The target is an MSMEG_0570 family nitrogen starvation response protein from Gammaproteobacteria: MPEVRFRVRWPDHQQTLCYSPSSTIKDALRLNHPYGVSEFVQRCTAALEHASARVAQKYGMGCGQALAQITVIQSRARPFMDDPDARITVEHFED

The starting design was an 86-residue minibinder: HLRLTRRQFERVLDYMARRLNLSPAQRRDYERMVREAERKVFSEDDDEIRIRIFGNYFYLFVKENGLGAEVAQEFFEYLDRVVRHD

Modelled complex:
């Protein structure tokens, strides 16, 4: 499974480039869809944990970059968690 | 084409060591991680596998020393720039 990067637009209009070790994250995230903050974080966490588990079958340990990405996403989302109108969008997948 | 040679491995680790301002205890842990990572990474011939193993060793060091996920992210960004060809 090839790794993929995805561009995320945050409620403050900044864009970040995020990483997944597996393209299966495309099944979890709709392009150009405005997610609520909690839903976005839940979808990313589940997908990146799944991707890390697939890598772990090969090496006996998880994918550190995926785990770091989860933590960064959670941290970046924290200021917006209490705003019911905040939306996060995936604008592009980069294979 | 991705590539991780011993010189690139050392370059990334030297860069991070300068940025992290490690305590003496953290420096000892860092040097232990470096020795273990070098052994495991260069027992592999596949560069994608080398890069994955290297990343996992560094991430574990960051986590165990409480340095924050942003430190790991900086490492992965720099590693990516070093191992890619233009």
């Amino acid at each position: 499974m090839p790794e993929v990067r995805f561009r995320v637009r945050w409620p403050d209009h900044q864009q970040t480039l995020c990483y997944s070790p597996s393209s299966t994250i495309k099944d979890a995230l709709r392009l150009n869809h405005p997610y609520g903050v909690s839903e976005f974080v839940q979808r990313c966490t589940a997908a990146l944990e799944h991707a890390s588990a697939r890598v772990a079958q090969k090496y006996g340990m998880g994918c550190g970059q995926a785990l770091a990405q989860i933590t960064v996403i959670q941290s970046r989302a924290r200021p917006f968690m209490d705003d019911p109108d905040a939306r996060i969008t995936v604008e592009h997948f980069e294979d | 084409h991705l590539r991780l040679t011993r010189r690139q491995f050392e370059r990334v680790l030297d860069y991070m060591a300068r940025r992290l301002n490690l305590s003496p205890a953290q420096r000892r842990d860092y040097e232990r991680m470096v020795r273990e990572a070098e052994r495991k990474v260069f027992s592999e011939d596949d560069d994608e596998i080398r890069i994955r193993i290297f990343g996992n060793y560094f991430y574990l060091f960051v986590k165990e020393n409480g340095l924050g996920a942003e430190v790991a992210q900086e490492f992965f960004e720099y590693l990516d720039r070093v191992v890619r060809h233009d």

The site ran from target V55 and Y59, through a loop at M61, G62 and C63, onto a helix beginning at G64, with the strand residue R5 nearby. The binder faced it with helices 3 and 4. None of these binders was made or tested, so every structure and outcome here is a prediction. Each variant was built on the running best, initially the starting design, and its replacements were kept only if it came out ahead.

## Variant 1: Y59T

Binder Y59, on helix 3, rested against target G64, L67 and A68. With Y59T, the predicted interaction suffered. Threonine reached only G64, suggesting that it was too short to cover this stretch of the target helix.

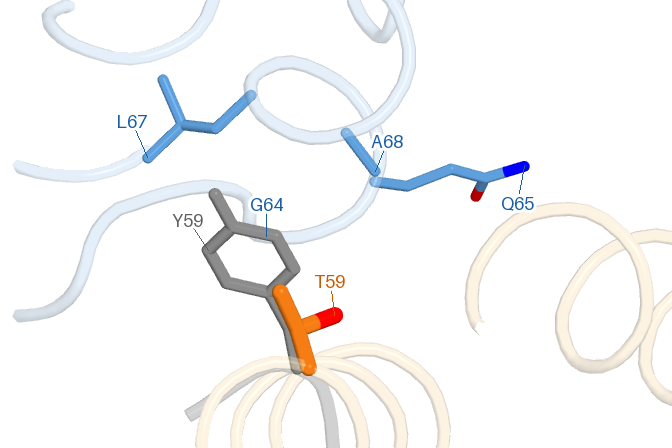
Y59T beside target G64, Q65, L67 and A68, with the old side chain gray, the new one orange and target residues blue. The close-ups each come from a single predicted structure, whose polar contacts are dashed; the description keeps to bonds found in a majority of the models.

## Variant 2: F76N

Binder F76, on helix 4, lay against target G64 and Q65. When F76N was applied, binding was expected to weaken sharply, and no reliable pose emerged. Glycine leaves the backbone exposed for a flat ring to cover, a job that small, polar asparagine probably could not do.

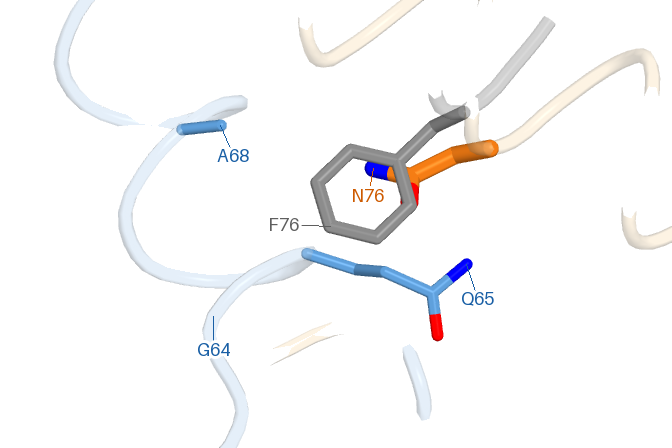
F76N near target G64, Q65 and A68.

## Variant 3: A69V + F76H

On binder helix 4, A69 touched target T71, while F76 met target G64 and Q65. Computed against the running best, A69V + F76H was strongly negative for binding. The binder could not be placed with confidence. Valine's bulk, histidine's polarity or both may have been responsible.

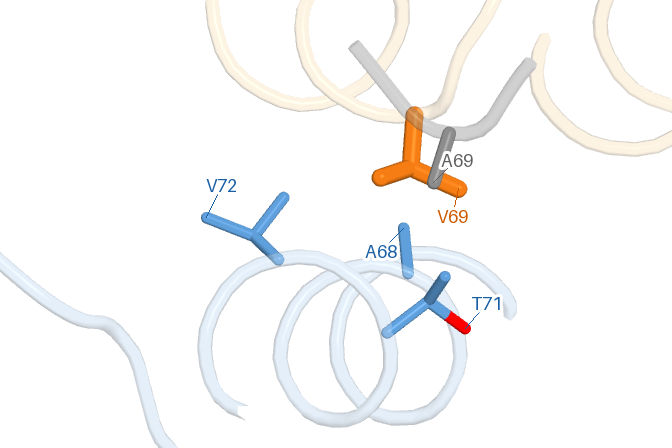
A69V with target A68, T71 and V72.

## Variant 4: N56F

Binder N56, on helix 3, hydrogen-bonded to the backbone of target G62 and G64. The modelled interaction suffered with N56F. The ring settled against target M61 and G62 but could not form those bonds, and binder D80 lost its salt bridge to target R5. The nonpolar contact apparently did not repay the polar losses.

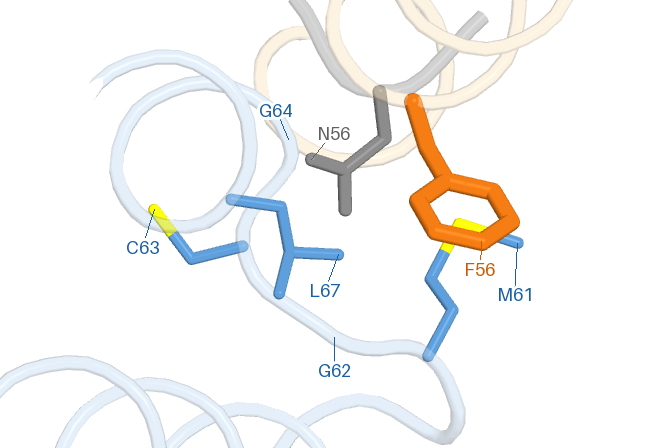
N56F beside target M61, G62, C63 and G64.

## Variant 5: Q73T + F76Y

Binder Q73, on helix 4, hydrogen-bonded to target Q69 and touched V72, while binder F76 covered target G64 and Q65. With Q73T + F76Y, binding was predicted to weaken.

Tyrosine kept the ring's contacts and added a hydrogen bond to the target Q65 backbone, but threonine only grazed target V72 and made no bond to Q69. Either that loss or the fit of the added ring hydroxyl could explain the result.

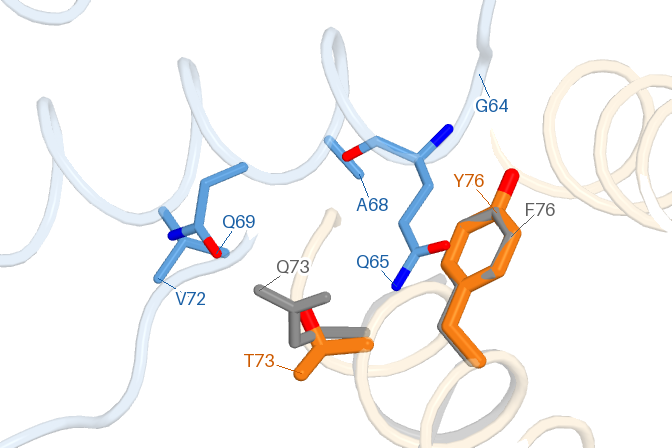
Q73T + F76Y with target G64, Q65, Q69 and V72.

## Variant 6: F76V

This replacement exchanged the binder's ring over target G64 and Q65 for a short, branched side chain. The computed effect of F76V was strongly negative, leaving no dependable pose. Being nonpolar was apparently not enough without phenylalanine's reach and flat face.

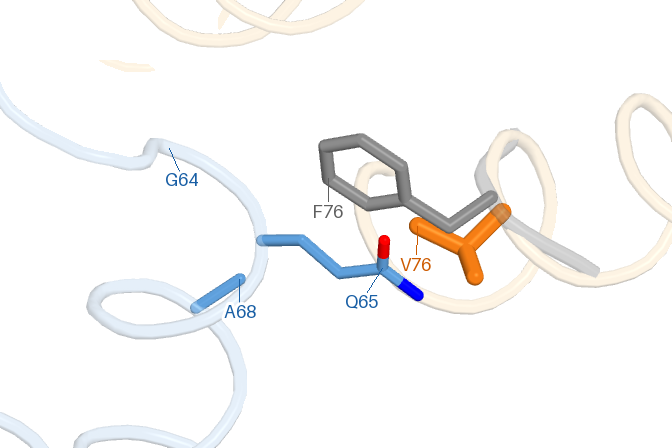
F76V laid onto the earlier design's pose, near target G64, Q65 and A68.

## Variant 7: Y59F + F76W

Binder Y59 contacted target G64, L67 and A68, and binder F76 contacted target G64 and Q65. With Y59F + F76W, the predicted interaction suffered badly. Both positions stayed aromatic, yet no convincing complex formed. Tryptophan may have been too large, though the missing tyrosine hydroxyl could also have mattered.

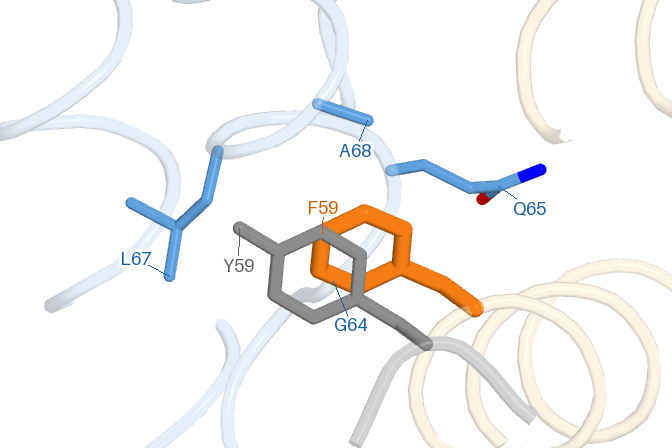
Y59F beside target G64, Q65, L67 and A68.

## Variant 8: Y59D + E70M

Binder Y59 covered target G64, L67 and A68, while E70 on binder helix 4 only brushed target V72 and S75. When Y59D + E70M was applied, binding was expected to weaken greatly. The pose became uncertain. A short, charged aspartate plausibly suited that nonpolar patch poorly, but its effect was not separated from methionine's.

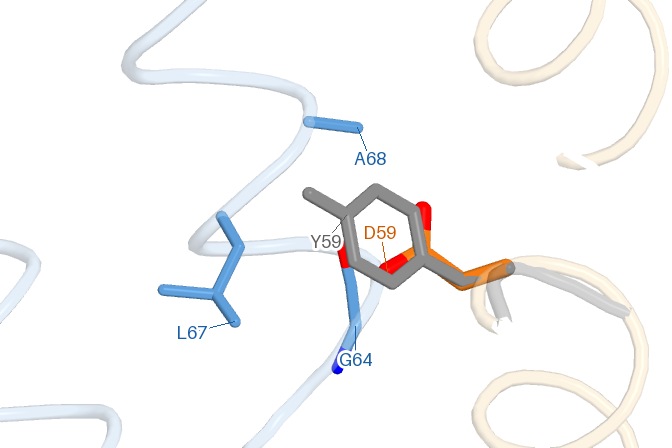
Y59D overlaid on the earlier design's pose, with target G64, L67 and A68.

## Variant 9: A72Y + Q73L

On binder helix 4, A72 scarcely reached target A68, while its neighbor Q73 hydrogen-bonded to target Q69 and touched V72. The computed effect of A72Y + Q73L was strongly positive for binding, and this variant became the running best.

Tyrosine spread across target A68 and T71, and leucine held target V72 without the hydrogen bond. Binder F76 also traded target G64 for A68. Broader coverage of the helix's nonpolar face probably helped, though neither replacement can take the credit alone.

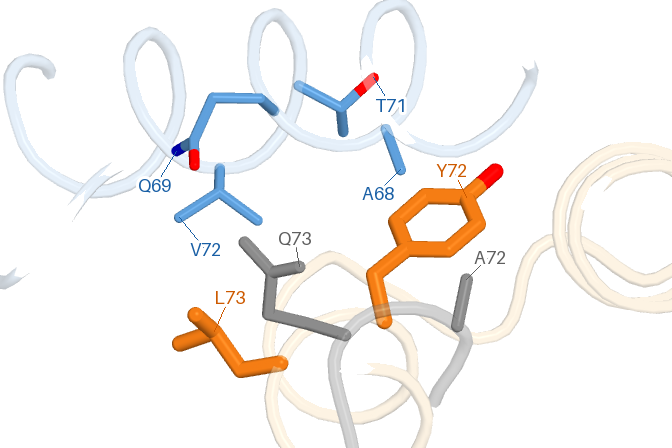
A72Y + Q73L with target A68, Q69, T71 and V72.

## Variant 10: A69K + L73V

Binder A69 now sat against target T71 and V72, and binder L73 also met V72. The predicted interaction suffered heavily with A69K + L73V, and no trustworthy pose remained. Lysine may have crowded a close approach, valine may have lacked leucine's reach, or both.

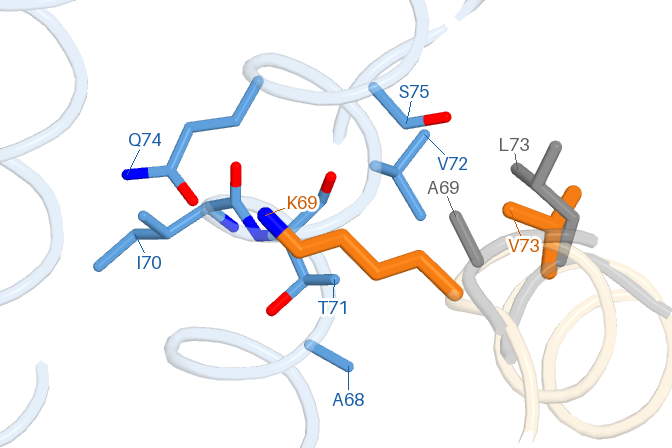
A69K + L73V laid onto the earlier design's pose, near target A68, T71, V72 and S75.

## Variant 11: N56F

In the new running best, binder N56 still bonded to the backbone of target G62 and G64. When N56F was applied here, binding was predicted to weaken greatly.

The ring again met target M61 and G62. Binder I49 and R52 gained contact with target Y59, while R52 let go of target M61. Losses in both backgrounds suggest that asparagine's backbone hydrogen bonds mattered.

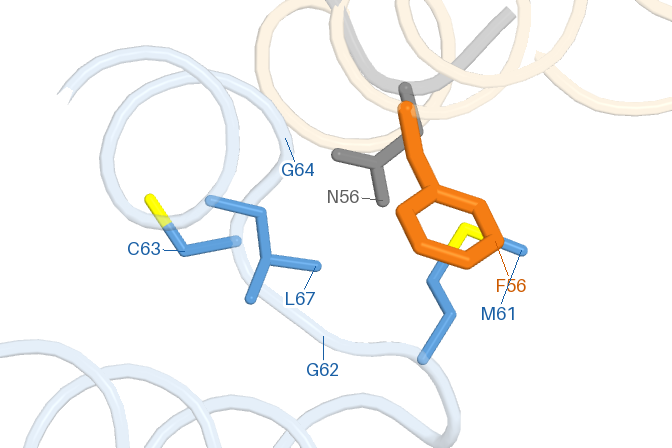
N56F near target M61, G62, C63 and G64.

## Variant 12: A69K

Binder A69, next to target T71 and V72, was now replaced on its own. Against the running best, A69K was computed to be strongly negative, with no reliable placement of the binder. Lysine alone was therefore enough to do the damage, perhaps because a long, charged side chain had no room there.

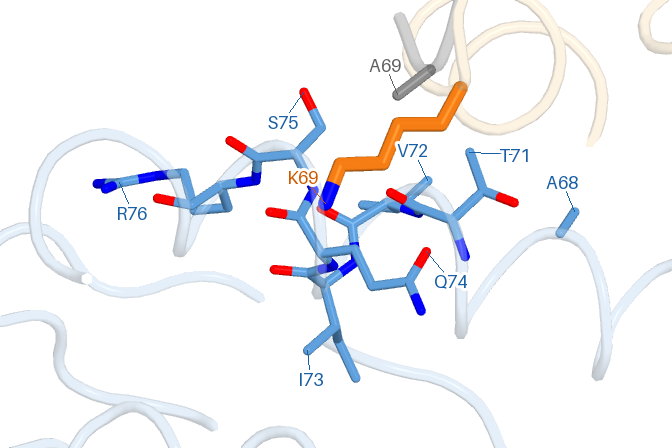
A69K overlaid on the earlier design's pose, beside target A68, T71, V72 and S75.

## Variant 13: E10R + R52H

E10, on binder helix 1, had no lasting target contact, whereas R52 on helix 3 lay along target V55, M61 and C63. The modelled interaction suffered severely with E10R + R52H, and the pose was unresolved. Histidine may have covered this patch less well than arginine's flexible stem, but the charge reversal could also have disturbed the binder.

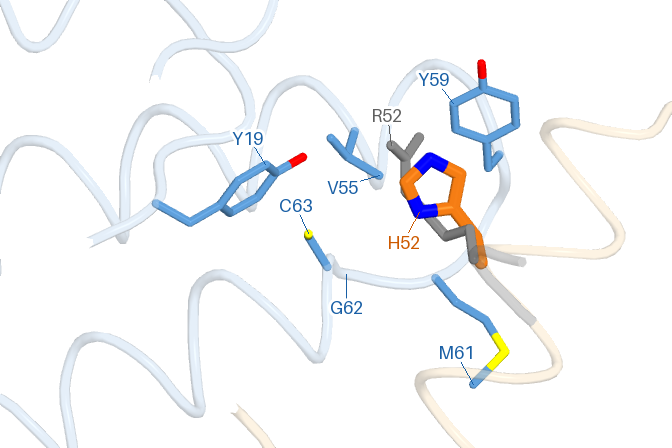
R52H with target V55, Y59, M61 and C63.

## Variant 14: Y72F

Binder Y72 rested on target A68 and T71. With Y72F, which removed only its hydroxyl, binding was expected to weaken sharply. No credible pose was found. The contacts do not explain this, since they included no hydrogen bond from that hydroxyl to the target.

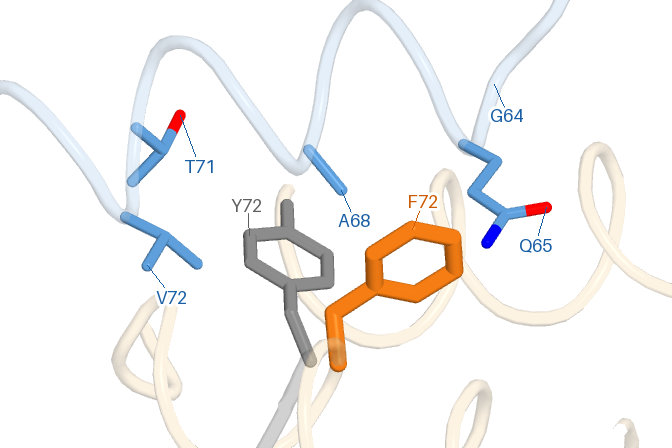
Y72F laid onto the earlier design's pose, near target Q65, A68 and T71.

## Variant 15: R52L

Binder R52 leaned against target V55, M61 and C63. The predicted interaction benefited from R52L, which joined A72Y + Q73L in the running best.

Leucine kept those contacts and added target Y59, which also gained a hydrogen bond from binder E48 and contact with binder I49. A compact, uncharged side chain probably suited this largely hydrophobic patch better than arginine did.

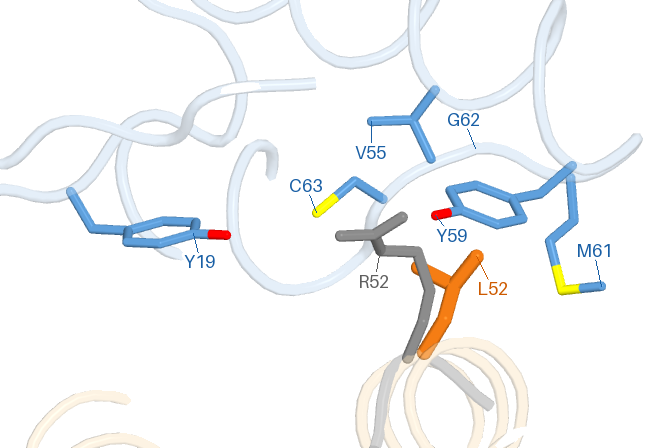
R52L among target V55, Y59, M61 and C63.

## Variant 16: D80L

Binder D80, on helix 4, formed a salt bridge with target R5. When D80L was applied, binding was predicted to weaken greatly.

Leucine found no stable partner, and the binder shifted. New contacts appeared, including binder E48 with target M1, but binder A69, Y72 and F76 lost target V72, T71 and A68, respectively. The salt bridge may have held helix 4 in register.

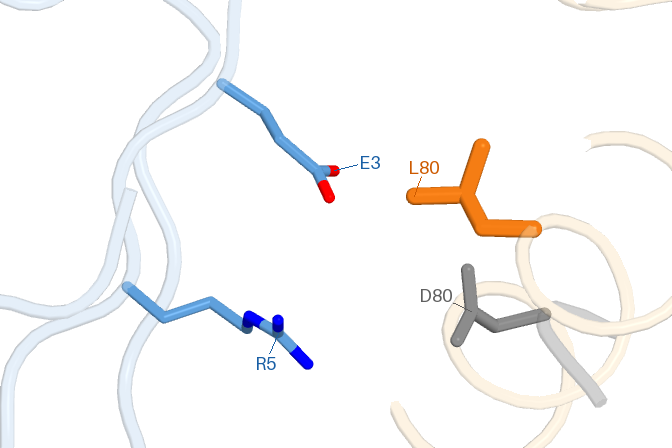
D80L with target E3 and R5.

## Variant 17: L52F + Y72Q

Binder L52 nestled among target V55, Y59, M61 and C63, and binder Y72 covered target A68 and T71. The computed effect of L52F + Y72Q was strongly negative.

Phenylalanine added target G62, while glutamine kept target A68, bonded to Q65 and lost T71. Among other rearrangements, binder E48 lost its bond to target Y59, and binder I53 left target M61. Crowding at the loop or thinner coverage of the helix may have outweighed the gains.

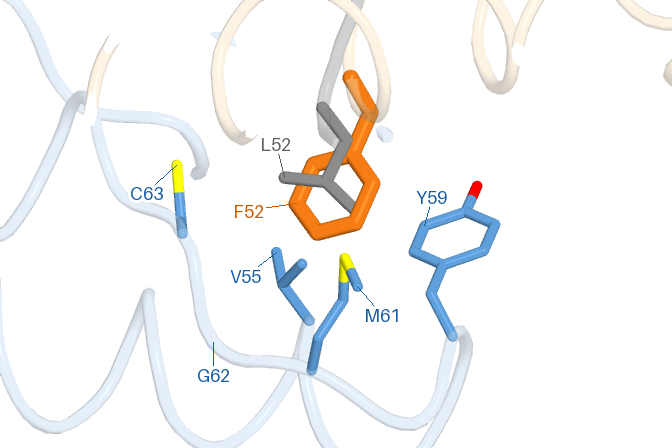
L52F among target V55, Y59, M61, G62 and C63.

## Variant 18: F76M

Binder F76 now lay against target Q65 and A68. With F76M, the predicted interaction suffered greatly, and the binder had no well-defined pose. Methionine is sizeable and hydrophobic, but its flexible chain probably could not stand in for a rigid ring.

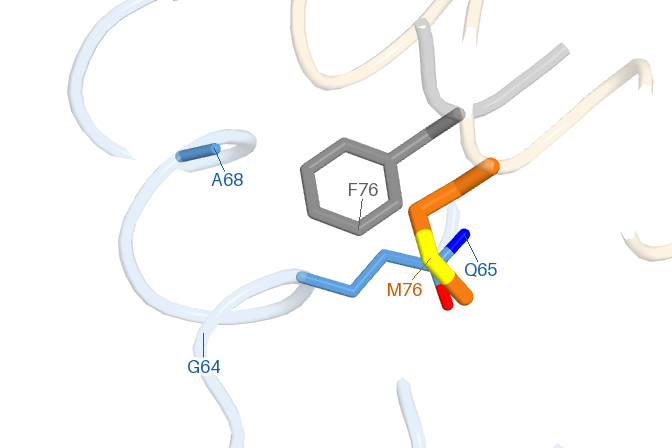
F76M beside target G64, Q65 and A68.

## Variant 19: A69V

Binder A69 touched target V72 in the running best. When A69V was applied alone, binding was expected to weaken sharply. No reliable complex emerged. Together with the lysine result, this suggests that the helices approached too closely here for much more than a methyl group.

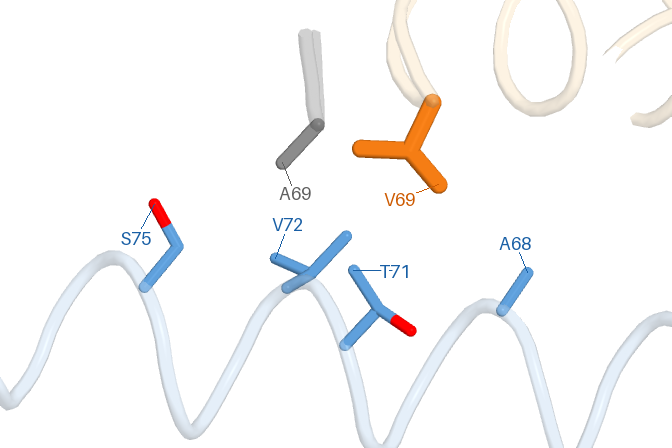
A69V near target A68, T71, V72 and S75.

## What this target wants

The best design overall carried R52L + A72Y + Q73L and was predicted to bind far better than the start: HLRLTRRQFERVLDYMARRLNLSPAQRRDYERMVREAERKVFSEDDDEIRILIFGNYFYLFVKENGLGAEVYLEFFEYLDRVVRHD

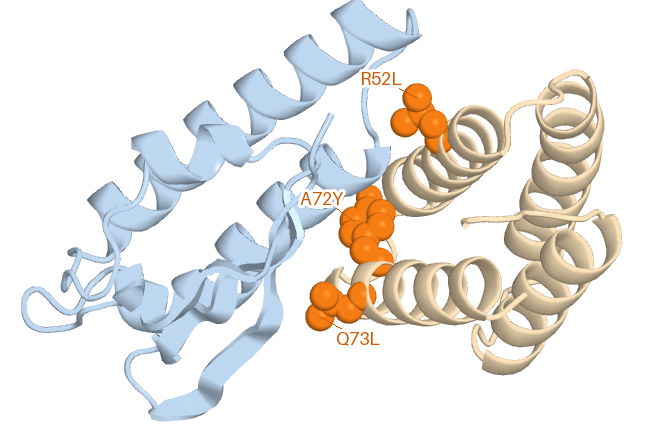
The final complex, with the target pale blue, the binder pale orange and side chains that differ from the start as orange spheres.

The predictions favor closely fitted coverage of the target helix from G64 to V72. On the binder, that means tyrosines at 59 and 72, leucine at 73, phenylalanine at 76 and a small alanine at 69. Binder Y72 and L73 arrived together, so their shares of the gain are unknown. Binder position 52 favors leucine against target V55, Y59, M61 and C63, with binder E48, I49 and I53 making supporting contacts.

The predictions also favor keeping polar anchors: binder N56 for the backbone of target G62 and G64, and binder D80 for target R5. Binder R84 formed a salt bridge with target E3 in the final design, despite lying near the like-charged R5, but was never varied.

The replacements to avoid, by these predictions, are hydrophobic residues at binder 56 or 80, larger ones at 69, short ones at 59 and non-aromatic ones at 76. Even similar rings deserve caution: Y72F was costly alone, and no variant carrying another ring at 76 matched the running best.